Q: What is the target, and where is the site?

A: It is a DUF2635 domain-containing protein from Arsenophonus nasoniae. The site spans strands and loops bearing aromatic, aliphatic and charged side chains. All structures and binding effects here are computed, not measured.

Q: The target sequence is: MSYQRLWFVKPKDNRLVPVPYYPDDPLMLLPEEGMWIKENQYWRNRRDDGDIKILDIRDPDNPVRKQPKTTDKTDKKVSEE

The starting antibody Fv is: VH: QVQLLESGAELARPGASVKLSCKASGYTSTNFVMQWVRQRPGQGLEWIGAIQMLTGATRYSQKFKGKATLTADTSSSTASMQLSSLASEDSAVYYCARGALVLEYWGQGTSVTVSS VL: DIQMTQSPSSLSASLGGKVTITCKANQDIDDELAWYQHKPGKGPRLLIYYADLLESGISSRFSGSGSGRDYSFSISNLEPEDAATYYCLQFGSASRTFGGGTKLEIK

The two are predicted to dock like this:
Amino acid sequence: MSYQRLWFVKPKDNRLVPVPYYPDDPLMLLPEEGMWIKENQYWRNRRDDGDIKILDIRDPDNPVRKQPKTTDKTDKKVSEE
Amino acid sequence: QVQLLESGAELARPGASVKLSCKASGYTSTNFVMQWVRQRPGQGLEWIGAIQMLTGATRYSQKFKGKATLTADTSSSTASMQLSSLASEDSAVYYCARGALVLEYWGQGTSVTVSS
Amino acid sequence: DIQMTQSPSSLSASLGGKVTITCKANQDIDDELAWYQHKPGKGPRLLIYYADLLESGISSRFSGSGSGRDYSFSISNLEPEDAATYYCLQFGSASRTFGGGTKLEIK
């Protein structure tokens, strides 16, 4: 069981936000579709500076959030039985 | 809605080069990472490398340095992988996948057959 | 590179049953592990990332657990469509590594 709080974040207003996930990795910019990150001081600073939007939170002290409800037949088929 | 459209099957002779392409659709931005994976017959998945589509920055598995070259065309949202000096062990299905940390959206794969 | 040991390499199970497969890393990867389903003729499908976070649209019959170096993946109430090869992926380093895979047959 992970005790790490996760945030789902997207860049605000098409900003280019570095993602310091791996040391010295030039690949990591926060993608427009967003990503789950481990919440830490860097990401709190990005929130406070207005660089990111936080759209979902996984908190180990709270129940896992329900998956988004969908009427898509593909999702319904996968999620049933 | 993201879709990855991979180029068609390739048949090549040993020593040749091929260029595989992967076009992303469903978004207007090229700020994403495209990753490449192969699967040889009867084997598991092998990570090849990744490219940041916006900046052109790359990272390769050590095994594939010198074998694979990744490029990006931001105007068409198309990633390409050139495989050089083909050998029989390069016969495989090659996948592109979109995602910065994990490989979240995958293409259907492109078959490359190297026949002697 | 981080090495992943996945077991078993294959297994067979009955409809409605439950299976569990494991991946072990040769170093701590701090929950930076994903699980994929791969069926012939199709691209792999992401099921779980960060060890236990279910991808949107994926059935809750799939679950993940573990920490440190030791991770598990389970499928409950097996359906015929679950026949596939399953892989773990570590993303604790910039160079990703897949586990060797587990071929699941449904009888």

How are residues named?

A: H: and L: mark the binder's heavy and light chains, each numbered sequentially. Unprefixed residues are the target's.

Q: Each trial is made on, and compared with, the best design so far. Will L:E32P/L:Y50F let the binder engage the target more strongly?

A: No, less strongly, by prediction. L:Glu32 in CDR-L1 hydrogen-bonds to Tyr21 and forms a salt bridge with Lys38. L:Tyr50 in CDR-L2 hydrogen-bonds to Tyr21 and the Trp36 backbone. The swaps remove both polar groups, but the resulting pose is too uncertain to read, and neither can be blamed alone.

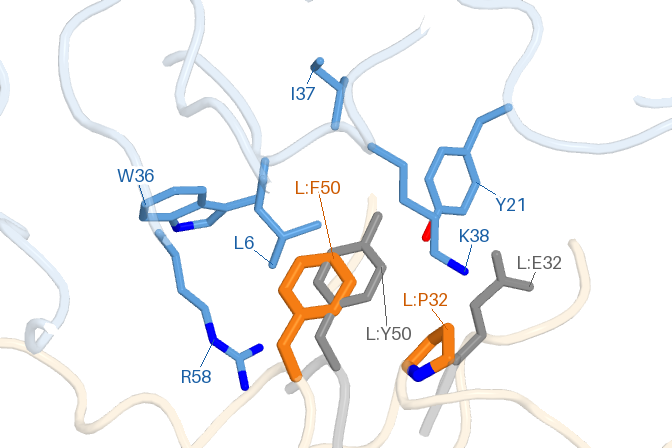
L:E32P/L:Y50F near Tyr21, Trp36 and Lys38, with old side chains gray, new ones orange and target residues blue. Throughout, dashed lines are the polar contacts of just the one model drawn; some don't hold up in repeat predictions, and the text doesn't count them.

Q: Would L:G92K hurt how the binder sticks?

A: No, it should help, and it is carried forward. Glycine and lysine both only graze Tyr22 from this CDR-L3 position. Elsewhere H:Arg98 gains packing against Glu33, but the contacts do not really explain the improvement.

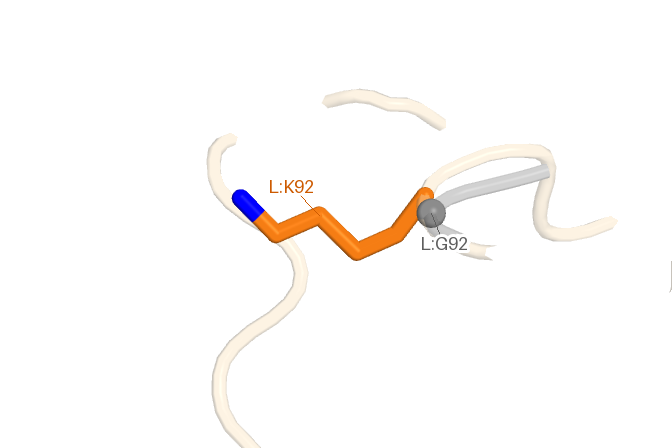
L:G92K, with no target residue close enough to draw.

Q: With L:F91L, should we expect the binder to improve?

A: No, expect a decline. L:Phe91 in CDR-L3 rests against Tyr21 while its backbone hydrogen-bonds to Tyr22. Leucine keeps the bond but loses the packing, and the pose shifts, costing heavy-chain contacts with Asp25, Glu32 and Glu33. The flat ring probably suits Tyr21 better.

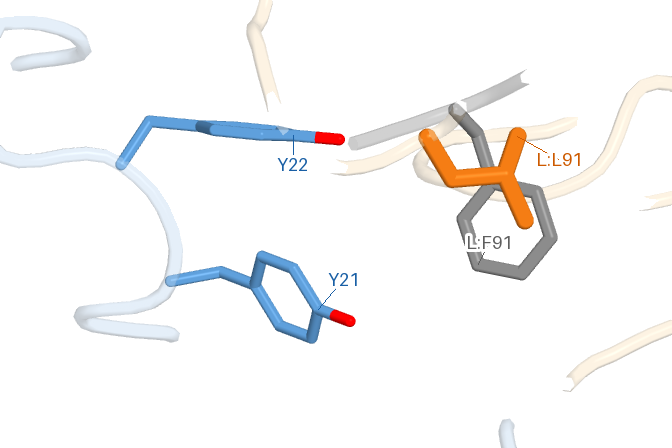
L:F91L beside Tyr21 and Tyr22.

Q: Is H:S29T harmful or helpful?

A: Neither, in the model. H:Ser29 in CDR-H1 hydrogen-bonds to Glu32 through both side chain and backbone. Threonine loses the backbone bond but still offers a hydroxyl and packs there, which seems sufficient.

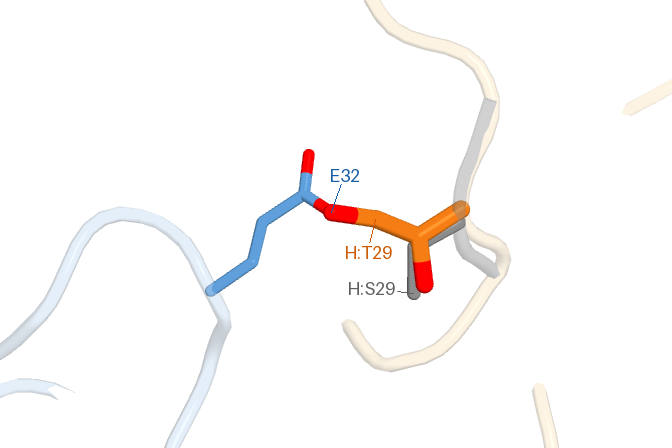
H:S29T beside Glu32, with the old binder laid onto the new pose.

Q: After H:L54F/L:Y50W, does predicted binding go down?

A: Yes, it goes down. At H:54 in CDR-H2, phenylalanine lies against Leu16 as leucine did. Tryptophan at L:50 touches Leu6, Tyr21 and Lys38, but gives up both of tyrosine's hydrogen bonds and its packing on Trp36. That looks the likelier cost, though the swaps are not separated.

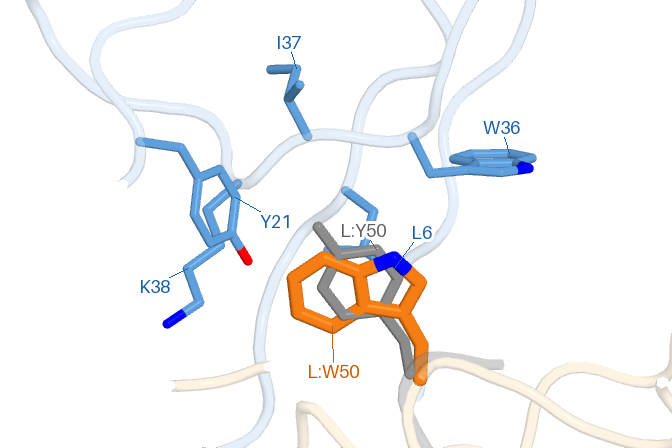
L:Y50W among Leu6, Tyr21, Trp36 and Lys38.

Q: If we make H:R98H, do we lose affinity?

A: Yes, predicted affinity falls. H:Arg98 in CDR-H3 forms a salt bridge with Glu33, whereas the shorter, mostly neutral histidine manages only a hydrogen bond. The pose moves, and CDR-H1 loses backbone bonds to Glu32. This acidic patch seems to need a long, positive partner.

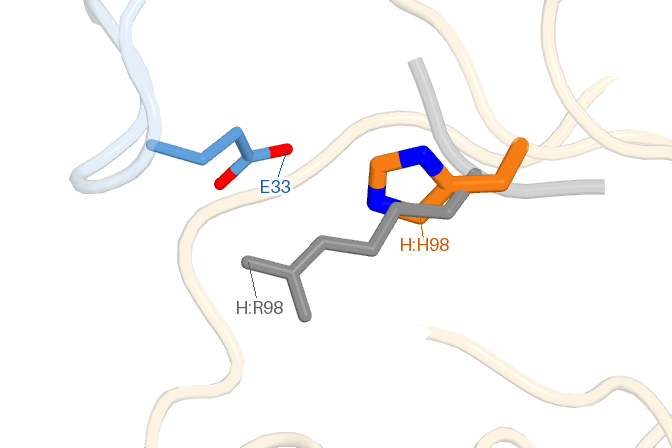
H:R98H beside Glu33.

Q: Will L:F91M give stronger engagement?

A: No, weaker is predicted. Like leucine, methionine keeps the backbone bond to Tyr22 but loses Tyr21, and the binder shifts. Hydrophobicity alone apparently cannot replace the ring.

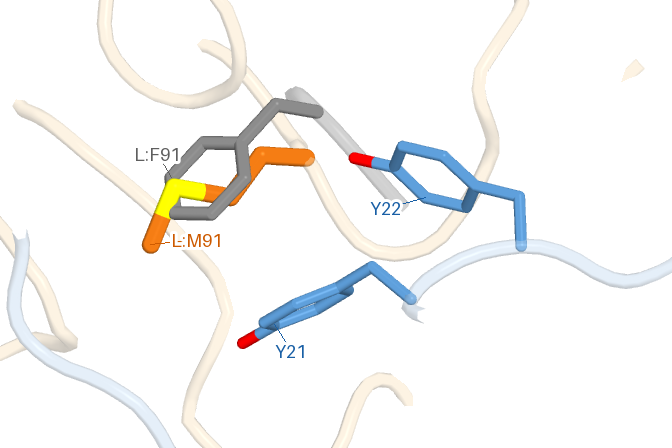
L:F91M beside Tyr21 and Tyr22.

Q: Would H:L101V hurt binding?

A: Yes, it is predicted to hurt. H:Leu101 in CDR-H3 nestles among Tyr21, Tyr22, Met28 and Met35. Valine reaches only Tyr21 and Met35, and the pose changes. It is probably too short to fill this hydrophobic patch.

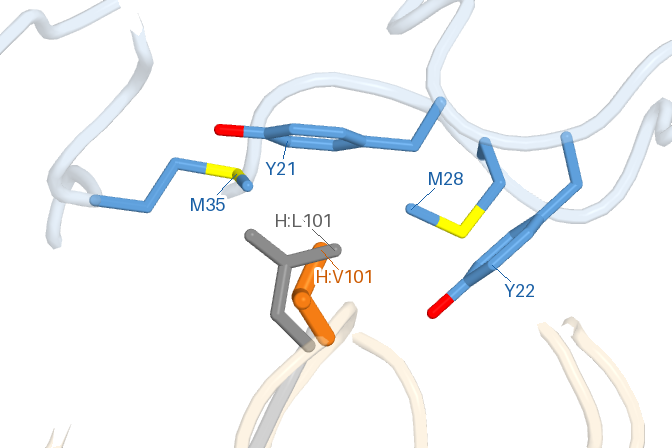
H:L101V among Tyr21, Tyr22, Met28 and Met35, with the old binder laid onto the new pose.

Q: Should we expect an improvement from L:Y49S/L:Y50S?

A: No, expect a decline. L:Tyr49, in the framework, and L:Tyr50 both pack against and hydrogen-bond to Trp36. Serine makes no lasting contact at L:49 and only brushes Leu6 from L:50, and the pose shifts. Together the serines seem too small to cover this surface.

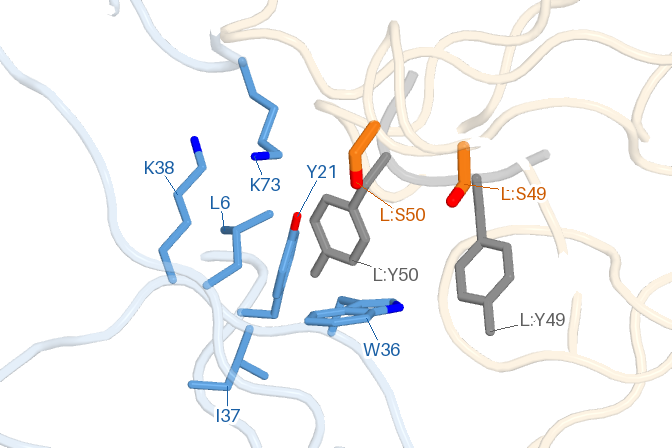
L:Y49S/L:Y50S near Leu6, Trp36 and Lys38.

Q: Is H:Y27R harmful or helpful?

A: Neither, by prediction. H:Tyr27 in CDR-H1 leans on Glu32, while arginine hardly reaches it. The opposite charges form no salt bridge here, and the lost packing appears to matter little.

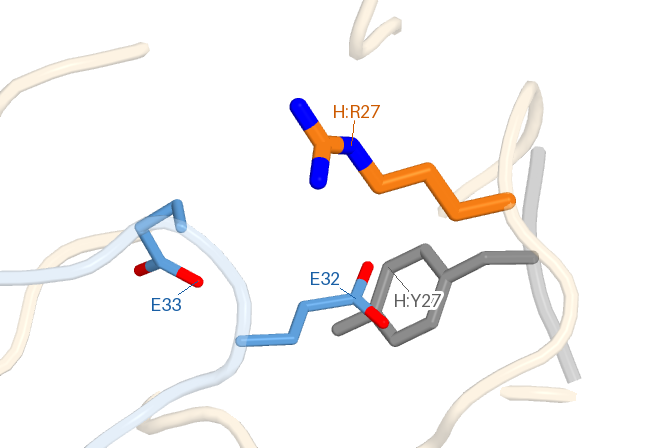
H:Y27R near Glu32 and Glu33.

Q: Does modelled binding drop after H:T55N?

A: No, it stays level. H:Thr55 in CDR-H2 skims Leu29, and asparagine skims Leu27 and Leu29. Exchanging small polar residues at the fringe plausibly changes little.

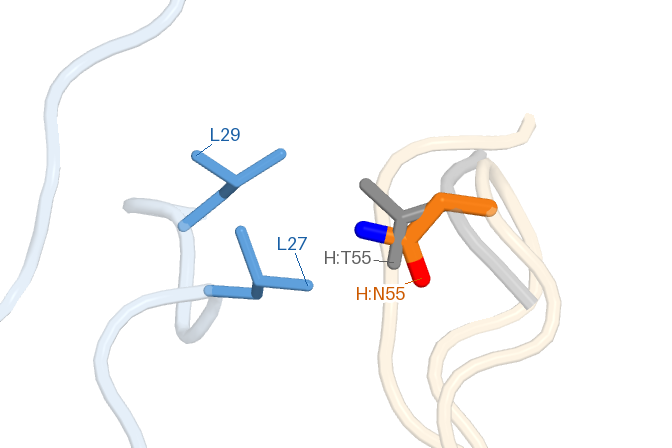
H:T55N near Leu27 and Leu29.

Q: Do we lose affinity with H:L101N?

A: Yes, computed affinity falls. Asparagine retains only Met35 from leucine's partners, and L:Tyr50 loses its bond to Tyr21. A polar amide likely suits this greasy patch poorly. Taken with valine, it suggests that both reach and hydrophobicity count.

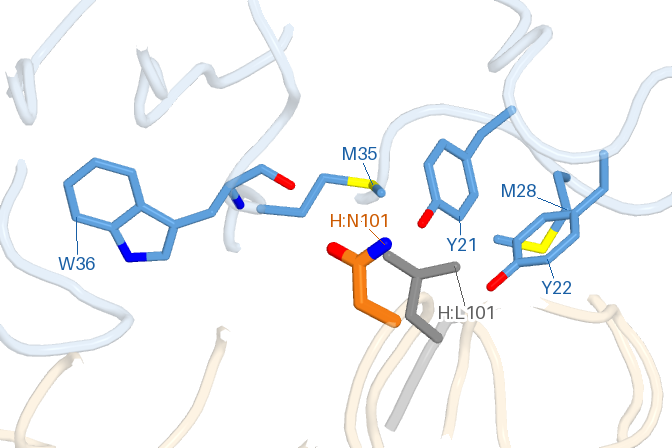
H:L101N among Tyr21, Tyr22, Met28 and Met35.

Q: Will L:E32D let the binder engage more strongly?

A: Yes, more strongly in the model, and the swap is kept. Aspartate preserves the hydrogen bond and packing with Tyr21 and the salt bridge with Lys38, though it stops packing against that lysine. The pose shifts, dropping bonds from L:Tyr50 to Tyr21 and H:Asn31 to Glu32. The shorter acid may hold its charge in place more easily, but the contacts show no clear gain.

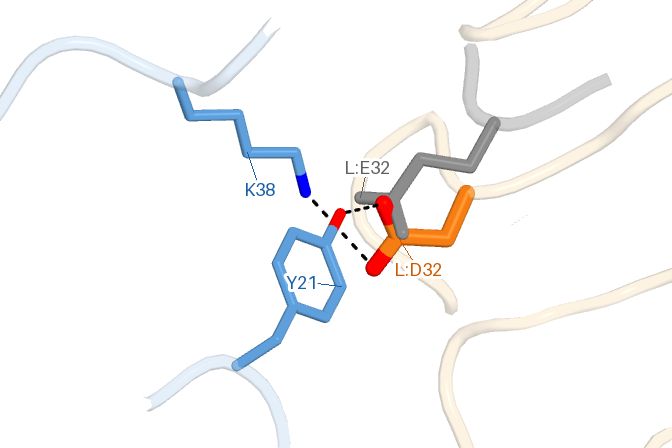
L:E32D beside Tyr21 and Lys38.

Q: Would L:D32Y hurt how it sticks?

A: Yes, it is predicted to hurt badly. Tyrosine lies against Lys38 but loses the salt bridge and the contacts with Tyr21. The binder moves, and L:Phe91 also comes off Tyr21. A bulky neutral ring seems a poor substitute for a compact acid.

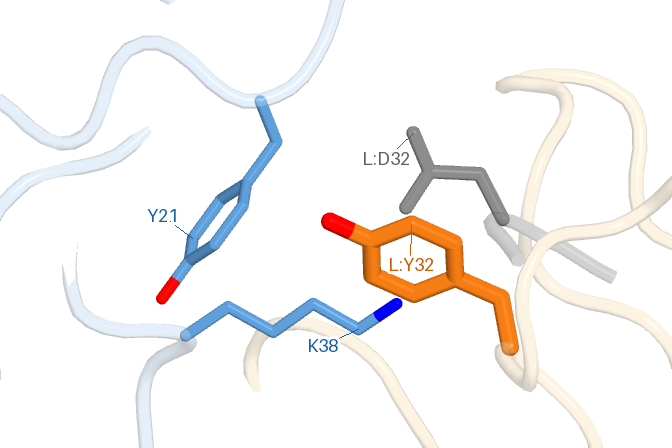
L:D32Y beside Tyr21 and Lys38.

Q: Should L:D52M improve the binder?

A: No, expect no meaningful change. L:Asp52 in CDR-L2 touches Tyr3 and forms a salt bridge with Arg58, while methionine merely grazes Leu6. That bridge seems dispensable, perhaps because water competes for its charges.

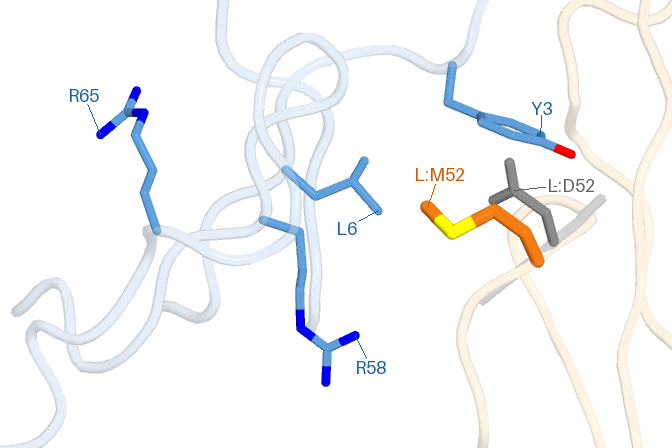
L:D52M near Tyr3, Leu6 and Arg58.

Q: Is H:Y27R/L:Y50R harmful or helpful?

A: Very harmful, by prediction. H:Arg27 now forms a salt bridge with Glu32. However, L:Arg50 loses tyrosine's packing and hydrogen bond with Trp36 and puts a positive charge beside Lys38. Since H:Y27R alone was neutral on an earlier design, lost contact and repulsion at L:50 are the likely causes.

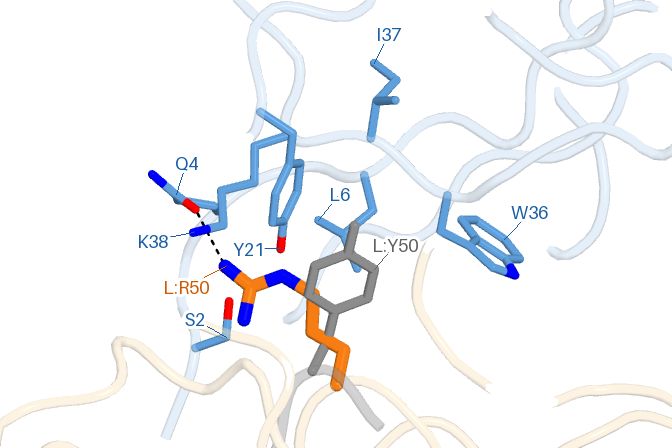
L:Y50R near Leu6, Trp36 and Lys38.

Q: After H:A100L/L:Y49M, does predicted binding go down?

A: No, it goes up, and both swaps are carried forward. H:Ala100 in CDR-H3 touches only Met28, whereas leucine reaches Val19, Met28 and Met35, although H:Leu101 lets go of Met28. Methionine at L:49 packs against Trp36 as tyrosine did. Fuller hydrophobic packing is a plausible reason, but neither swap is tested alone.

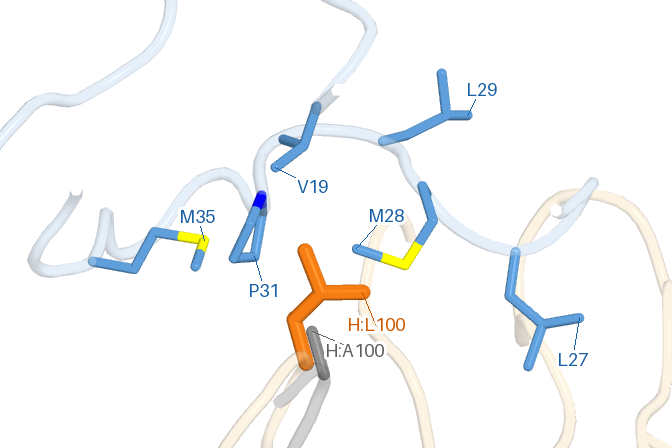
H:A100L among Val19, Met28 and Met35.

Q: If we make H:Q52I/L:A94F, do we lose affinity?

A: No, predicted affinity is kept, without a gain. At H:52 in CDR-H2, isoleucine trades glutamine's contact with Leu27 for Pro26. At L:94 in CDR-L3, phenylalanine keeps Tyr22 and adds Asp25. Other heavy-chain contacts form, while some with Leu16 and Leu27 vanish, so gains and losses may cancel.

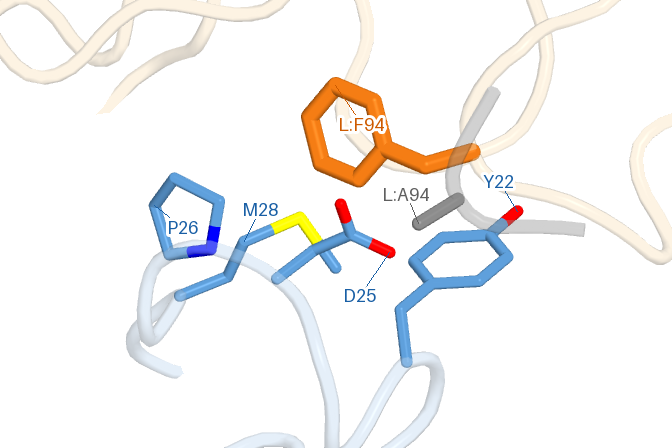
L:A94F near Tyr22 and Asp25.

Q: Which design is best overall?

A: The one carrying L:G92K/L:E32D/H:A100L/L:Y49M. It is predicted to bind far better than the start, with a confidently modelled interface.

Its sequence is: VH: QVQLLESGAELARPGASVKLSCKASGYTSTNFVMQWVRQRPGQGLEWIGAIQMLTGATRYSQKFKGKATLTADTSSSTASMQLSSLASEDSAVYYCARGLLVLEYWGQGTSVTVSS VL: DIQMTQSPSSLSASLGGKVTITCKANQDIDDDLAWYQHKPGKGPRLLIMYADLLESGISSRFSGSGSGRDYSFSISNLEPEDAATYYCLQFKSASRTFGGGTKLEIK

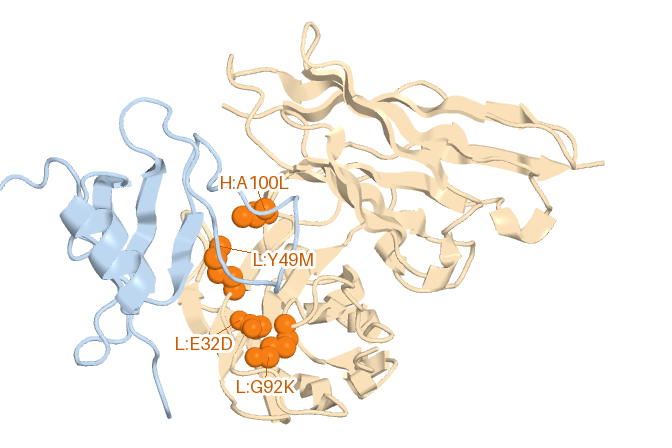
The final complex, with the target pale blue, the binder pale orange and side chains that differ from the start as orange spheres.

Q: What does this target want from a binder?

A: The predictions favor hydrophobic bulk in CDR-H3 against Val19, Tyr21, Tyr22, Met28 and Met35. That means leucine at H:101, and probably at H:100. They favor phenylalanine at L:91 against Tyr21, and tyrosine at L:50 to cover Trp36 and bond to its backbone, with tyrosine or methionine next door at L:49.

They also favor particular charge pairs: a short acid at L:32 facing Tyr21 and Lys38, and arginine at H:98 facing Glu33. Lysine at L:92 helps for unclear reasons. H:27, H:29, H:55 and L:52 tolerate the swaps tried.

The predictions argue against shortening H:101 or making it polar, removing the ring at L:91, stripping the charge from L:32 or H:98, shrinking L:49 and L:50 together, or placing a positive charge at L:50 beside Lys38.